The binder covered a largely hydrophobic face of a DUF3224 domain-containing protein from Amycolatopsis magusensis. One strand of this 85-residue minibinder paired with the target's N-terminal strand, while a helix lay across the adjoining sheet and reached a cluster of polar side chains.

Target sequence: MKVLAGRFVLDLWEEDVYDEQEGIRLLRIRNKRTFEGDLQGTVKANRLQTRTPGGLVAYVGMERVRAEIEEGGCAFALRHSAVGDASIGSASIDVVPGSGTRELRGSRPAEVESPGPAE

Starting binder: SIEATLKTSVRLKKSRGGPPPVDMTIDFTLPADDDTSPLEILLALLRAGQDAIDRAMISLAAAENEDEEDEVILAGSTTERFRFN

Co-folded model of the target and the binder:
């Protein structure tokens, strides 16, 4: 058994309320997170979310994960949905089948991406 | 199975006239068996971290509904354990 430790930081949380009626808000949310330490990577996510005046929150979203695992990096997408309030909730977070990229060796040529600021 | 322990610190900087910025960090520890794959560990972290973010955002939304005065909601530290199969 081993213990992994690190830090998870919320880098960006942008909300755009694009519809509101009777206290019911529909939002687009863009967020970014970084994890570092024994595990390293980033997550970029977009959600569509509803907030109700009664305190219920519900959303769906897609997240791009880029992480350093084993002999290099990998990237994949997550499908995410949730609903709940202060007392109860449920969520589903799943890897999108077929979304994995980056060669760890010998399976496919490495994908060449446009240069990004994360270099 | 994987059990994650997260210690969450949230700091809010209130600014009247716009949505408050959120400054959140989560320190984590993840005990894992040597035969647990790195991907499983990463997914456990991501699930636990997302839950912590969602809980913090629900709290911020509730505070927004209560008072429009210039308030500072100071960060607290909580330790939570999550179990994944």
């Amino acid at each position: 058994m081993k213990v992994l430790a690190g830090r998870f930081v919320l880098d960006l949380w942008e909300e755009d309320v694009y519809d509101e009626q009777e206290g019911i808000r529909l939002l687009r949310i863009r967020n970014k997170r970084t994890f570092e330490g024994d595990l390293q990577g980033t997550v970029k996510a977009n959600r569509l979310q509803t907030r109700t005046p009664g305190g219920l929150v519900a959303y769906v979203g897609m997240e791009r994960v880029r992480a350093e695992i084993e002999e290099g990096g990998c990237a994949f997408a997550l499908r995410h949905s949730a609903v709940g309030d202060a007392s109860i909730g449920s969520a589903s977070i799943d890897v999108v089948p077929g979304s994995g990229t980056r060669e760890l060796r010998g399976s496919r040529p490495a994908e060449v991406e446009s240069p990004g600021p994360a270099e | 199975s994987i059990e994650a322990t997260l210690k969450t610190s949230v700091r809010l900087k209130k600014s009247r006239g716009g949505p408050p910025p959120v400054d959140m960090t989560i320190d984590f520890t993840l005990p894992a068996d040597d035969d647990t794959s790195p991907l499983e560990i990463l997914l456990a972290l991501l699930r636990a971290g997302q839950d912590a973010i969602d809980r913090a955002m629900i709290s911020l939304a509730a505070a927004e509904n209560e008072d429009e005065e210039d308030e500072v909601i100071l960060a607290g530290s909580t330790t939570e354990r999550f179990r994944f199969n």

Every structure and ranking here is a prediction, with no binding measurements behind it. Each mutant was built on the best design so far and compared with it.

## Mutant 1: A32Q+R47L+G49Y

Binder Ala32 paired with the backbone of target Lys2, binder Arg47 hydrogen-bonded to target Ile93's backbone, and binder Gly49 grazed target Phe8. The mutant ranked worse. Gln32 and Tyr49 added packing, but Leu47 could not make the hydrogen bond, and binder Leu45 lost target Phe35, perhaps displaced by the tyrosine.

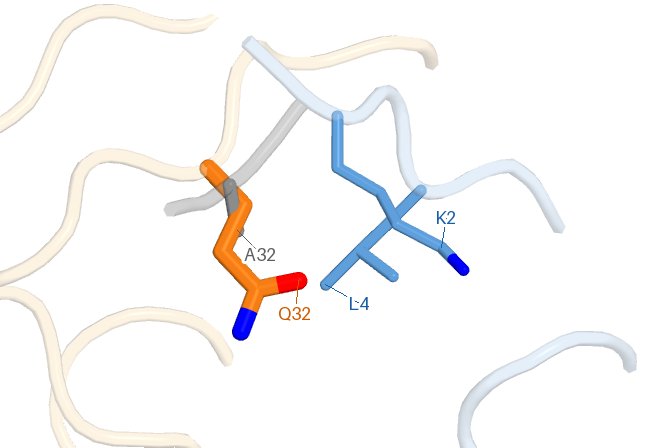
A32Q beside target Lys2 and Leu4, with the old side chain gray, the new one orange and target residues blue. Throughout, dashed lines are the polar contacts of just the one model drawn; some don't hold up in repeat predictions, and the text doesn't count them.

## Mutant 2: D27N+L30M+Q50R+I53T

Binder Asp27 formed a salt bridge with target Arg7, and binder Leu30 paired with target Leu4. On the helix, Gln50 hydrogen-bonded to target Arg33, and Ile53 rested against target Trp13 and Arg33. This combination ranked worse. The Arg7 bridge and most packing at 53 disappeared. Arg50 bridged to target Glu63 but sat near target Arg33 and Arg47, where repulsion probably hurt.

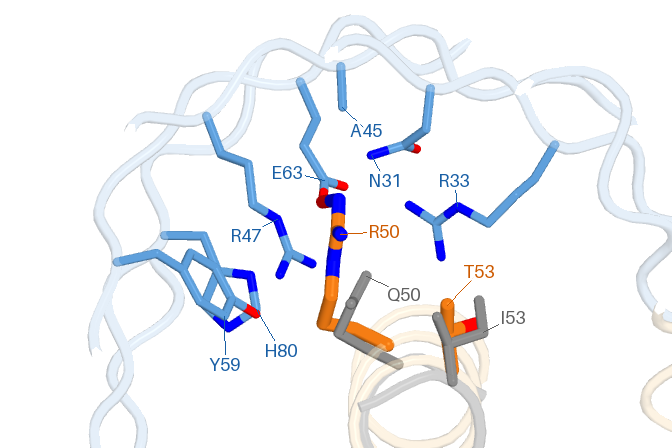
Q50R and I53T near target Arg33, Arg47, Glu63 and His80.

## Mutant 3: I26L+F28L+D54L

Binder Ile26 touched target Phe8, and binder Phe28 covered target Ala5 through Arg7. Binder Asp54 made a salt bridge to target Arg47 and a hydrogen bond to target Tyr59. The result ranked worse, with no reliable placement. Leucine can make neither of Asp54's polar bonds, although the strand changes may also have mattered.

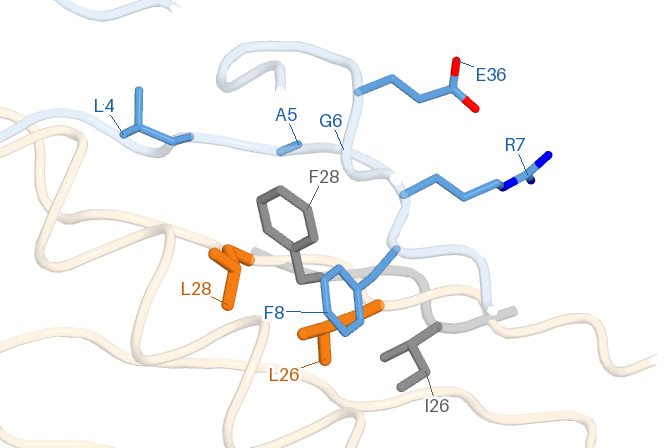
F28L and I26L laid onto the earlier design's pose, near target Leu4 through Phe8.

## Mutant 4: L30Y+A32M+L46P+I53V

Binder Leu30 and Ala32 took part in the strand pairing. Binder Leu46 nestled among target Phe8, Phe35 and Val65, and binder Ile53 met target Trp13. This mutant ranked far worse, and its pose was uncertain. Proline is the likeliest culprit, since it disrupts a helix and here replaced a central hydrophobic contact.

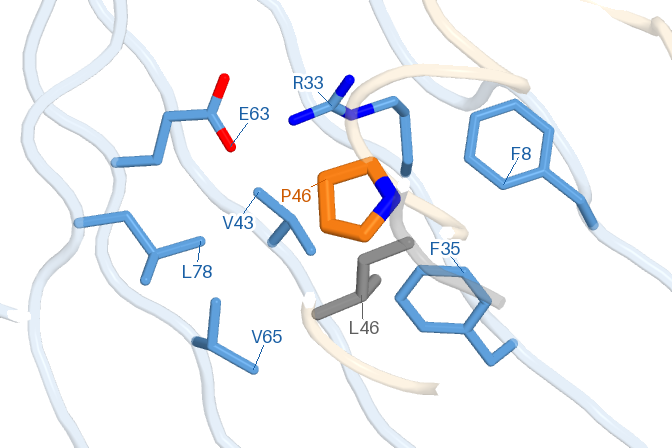
L46P among target Phe8, Phe35 and Val65.

## Mutant 5: F28W+T29V+A56S

Binder Phe28 lay over target Ala5 through Arg7, binder Thr29 brushed the same strand, and binder Ala56 had no lasting contact. The ranking stayed about the same, so the changes were not kept. Trp28 additionally reached target Leu4 and Leu39 and hydrogen-bonded to target Arg7's backbone. Evidently the larger ring fitted, though it brought no net gain in this combination.

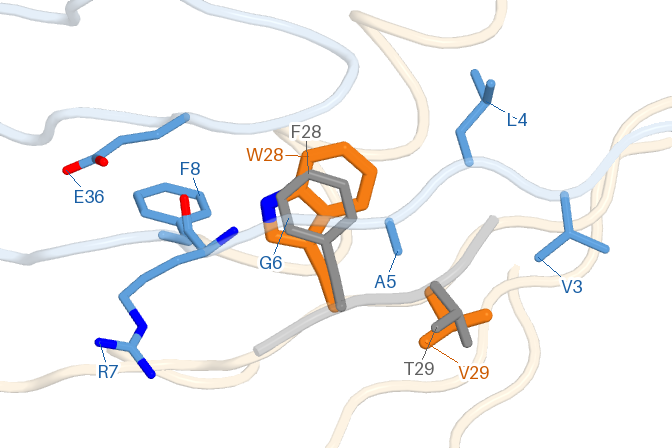
F28W and T29V along target Val3 through Phe8.

## Mutant 6: D27N+F28E+L30F+D33E

Binder Asp27, Phe28 and Leu30 engaged target Arg7, Gly6 and Leu4, while loop residue Asp33 only skimmed target Met1. The mutant ranked worse and could not be placed with confidence. A charged glutamate probably made a poor substitute for a ring lying flat on the target's strand.

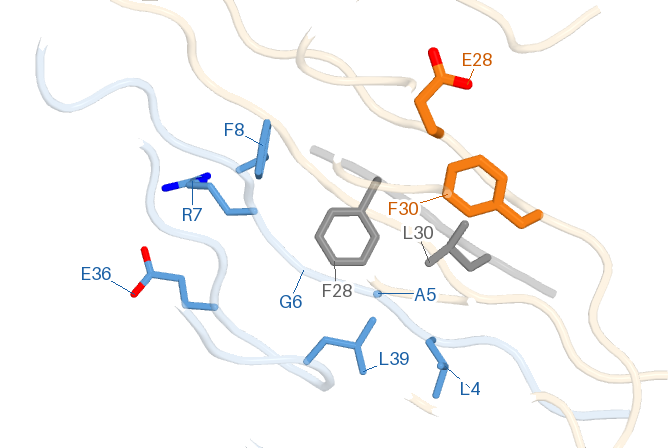
F28E and L30F laid onto the earlier design's pose, near target Leu4, Gly6 and Arg7.

## Mutant 7: D54S

Binder Asp54 bonded to target Arg47 and Tyr59. Replacing it was enough to rank worse and leave the pose in doubt. Serine is shorter and uncharged, so this single change suggests that the carboxylate helped anchor the helix.

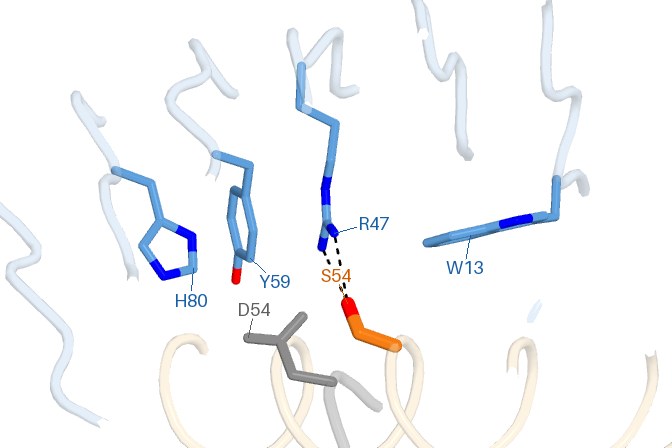
D54S near target Arg47 and Tyr59.

## Mutant 8: F28E+T29V+R47L

Binder Phe28 covered the target's edge strand, Thr29 hardly met it, and binder Arg47 held target Ile93. Together the changes ranked far worse, with no dependable pose. T29V had been tolerated in mutant 5, so suspicion falls on removing both the ring and the arginine's hydrogen bond.

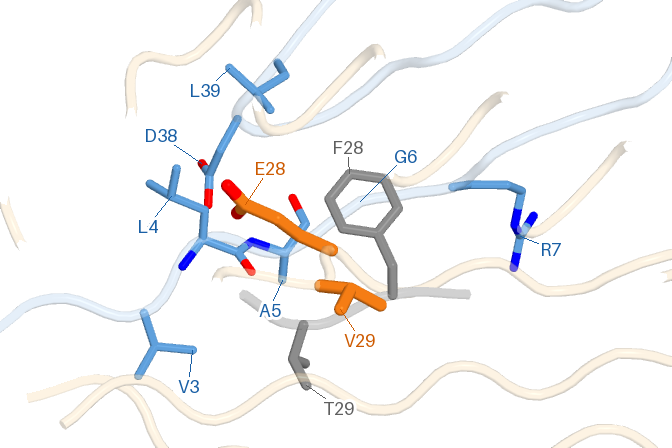
F28E and T29V laid onto the earlier design's pose, near target Val3 through Arg7.

## Mutant 9: L30S+I41L+L45N

Binder Leu30 and Ile41 both met target Leu4, and binder Leu45 leaned on target Phe35. The ranking was worse and the binding mode unresolved. Two leucines became polar, which probably weakened the hydrophobic packing between strand, helix and target.

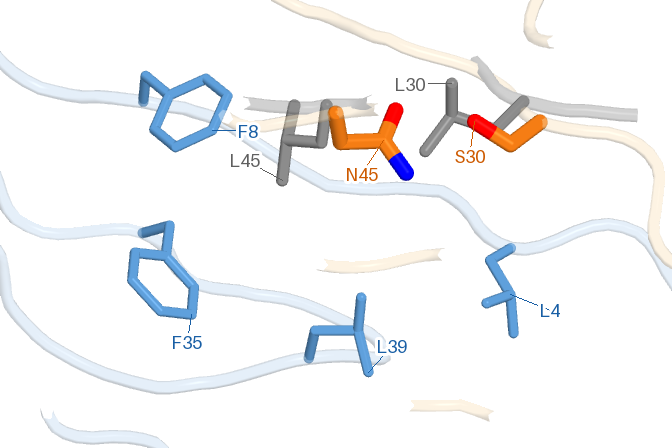
L30S and L45N near target Leu4, Phe8, Phe35 and Leu39.

## Mutant 10: L45Q

This change replaced only binder Leu45, the neighbor of target Phe35. It ranked worse. Gln45 touched target Phe8 instead, and binder Arg47 lost its hydrogen bond to target Ile93. As with asparagine, a polar amide seems ill suited to this greasy spot.

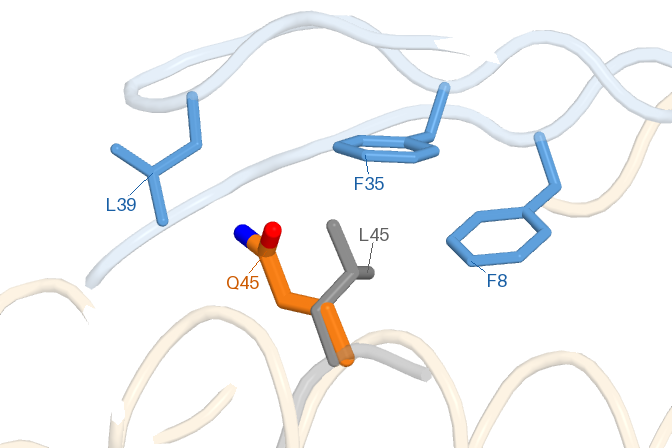
L45Q near target Phe8, Phe35 and Leu39.

## Mutant 11: L30I+L39Y+G49L+D54E

Binder Leu30 paired with target Leu4, and binder Leu39 touched target Phe76. Binder Gly49 sat near target Phe8, and binder Asp54 bonded to target Arg47 and Tyr59. The set ranked worse. Tyr39 added target Val95 and Leu49 reached target Phe8, but Glu54 made neither polar bond, suggesting that length matters as well as charge. Binder Leu45 and Leu46 also lost target Phe35, possibly through crowding at 49.

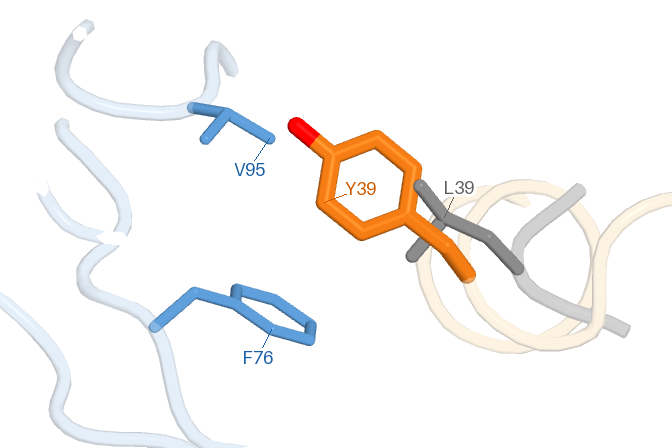
L39Y beside target Phe76 and Val95.

## Mutant 12: I26A+F28W+P31I

Binder Ile26 touched target Phe8, binder Phe28 covered target Ala5 through Arg7, and binder Pro31 lightly met the target's N-terminus. This mutant ranked better and became the best design so far. Trp28 spread over target Leu4 through Phe8, Asp38 and Leu39, while binder Ile31 and Asp34 engaged target Met1. The salt bridge from binder Asp27 was lost. Since F28W had brought no gain in mutant 5, extra room from Ala26 or a more regular strand without proline may have contributed.

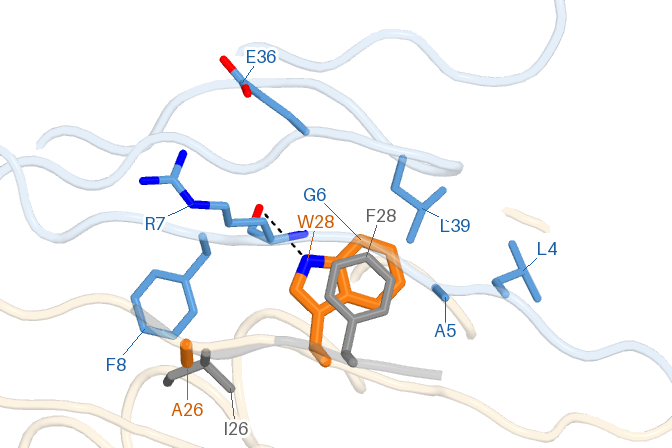
F28W and I26A near target Leu4 through Phe8 and Leu39.

## Mutant 13: A26S

Binder Ala26 touched target Phe8 and paired with its backbone. Serine ranked better and was carried forward. It kept both contacts, while binder Asp34 gained a hydrogen bond with target Lys2 and binder Trp28 lost target Asp38. The local contacts do not explain the improvement.

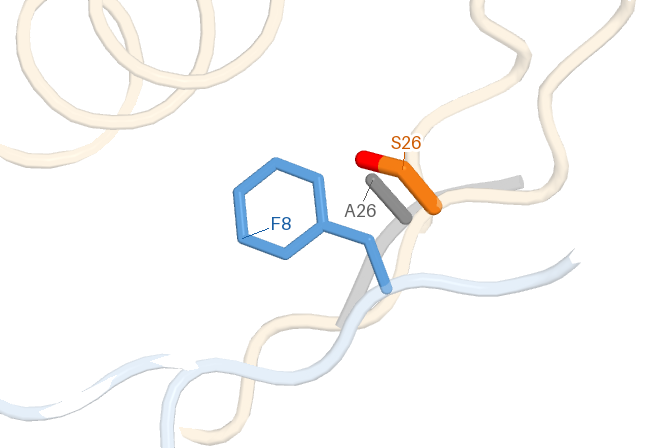
A26S beside target Phe8.

## Mutant 14: S26Y+Q50E+I53W

Binder Ser26 met target Phe8, binder Gln50 hydrogen-bonded to target Arg33, and binder Ile53 touched both of these and target Trp13. The trio ranked worse. Tyr26 kept the strand pairing. Glu50 bridged to target Arg33 and Arg47 but approached the like charge of target Glu63. Trp53 traded all three isoleucine contacts for target Leu10, probably because it was too large for the site.

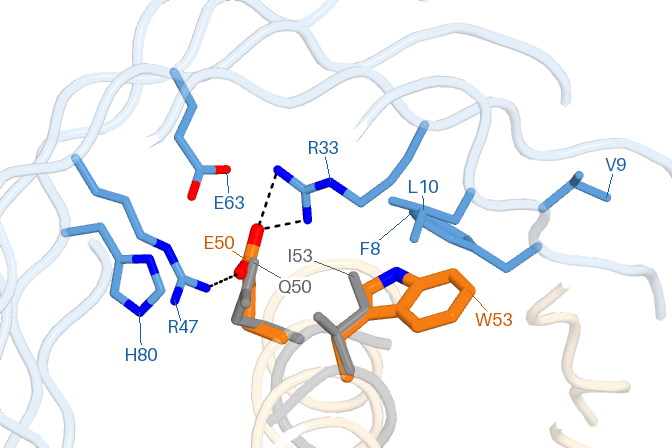
Q50E and I53W near target Leu10, Arg33, Arg47 and Glu63.

## Mutant 15: I41W

Binder Ile41 sat against target Leu4. Tryptophan left the ranking essentially unchanged and was not kept. It also reached target Lys2 and Leu39, but binder Asp34 and Thr36 lost their hydrogen bonds with target Lys2, so gains and losses may have cancelled.

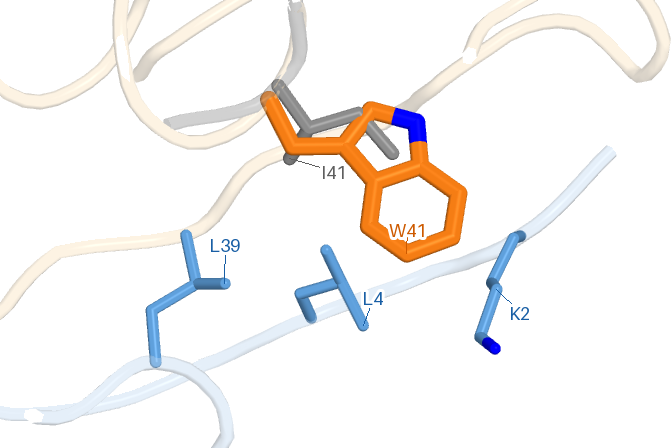
I41W among target Lys2, Leu4 and Leu39.

## Mutant 16: M24I+G49S+A56S+S77E

Binder Met24 paired with target Leu10, binder Gly49 grazed target Phe8, and binder Ala56 and Ser77 made no persistent contact. The mutant ranked better, and all four changes were kept. Ile24 preserved the pairing, while Ser56 and Glu77 stayed clear of the target. Ser49 fitted against target Phe8 and Phe35 and hydrogen-bonded to target Arg33. That makes it a plausible source of the gain, though it was never tested alone.

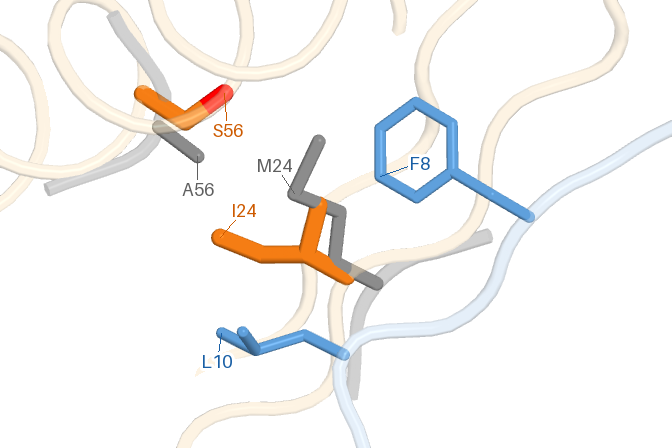
M24I and A56S, with target Phe8 and Leu10.

## What the predictions favor

Mutant 16 was the best design overall. It ranked far better than the start, had a confidently predicted interface, and carried M24I+I26S+F28W+P31I+G49S+A56S+S77E.

Final binder: SIEATLKTSVRLKKSRGGPPPVDITSDWTLIADDDTSPLEILLALLRASQDAIDRSMISLAAAENEDEEDEVILAGETTERFRFN

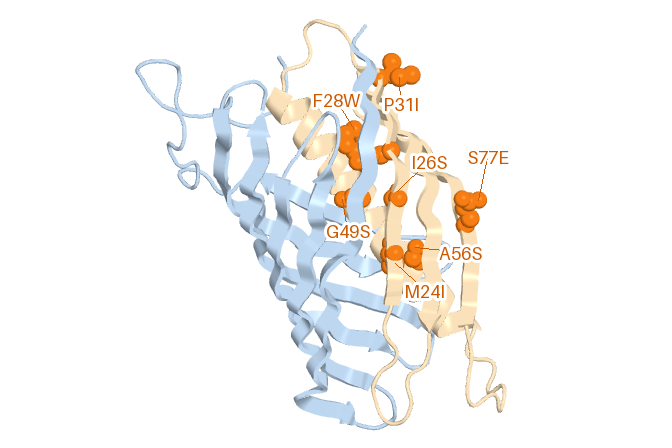
The whole final complex, with the target pale blue, the binder pale orange and side chains that differ from the start as orange spheres.

The predictions favor a binder strand that pairs with target Lys2 through Leu10, with a small residue at binder position 26 and an aromatic ring at 28. On the binder's helix, they favor leucines at 45 and 46 against target Phe35, isoleucine at 53 against target Trp13, and a small serine at 49. The polar contacts appear to suit arginine at 47, neutral glutamine at 50 among the target's mixed charges, and aspartate at 54 facing target Arg47 and Tyr59.

Single changes argue against glutamine at 45 and serine at 54. Combined changes give weaker grounds for avoiding proline within the helix, glutamate at 28, leucine at 47, bulk at 49 or 53, and either charge at 50.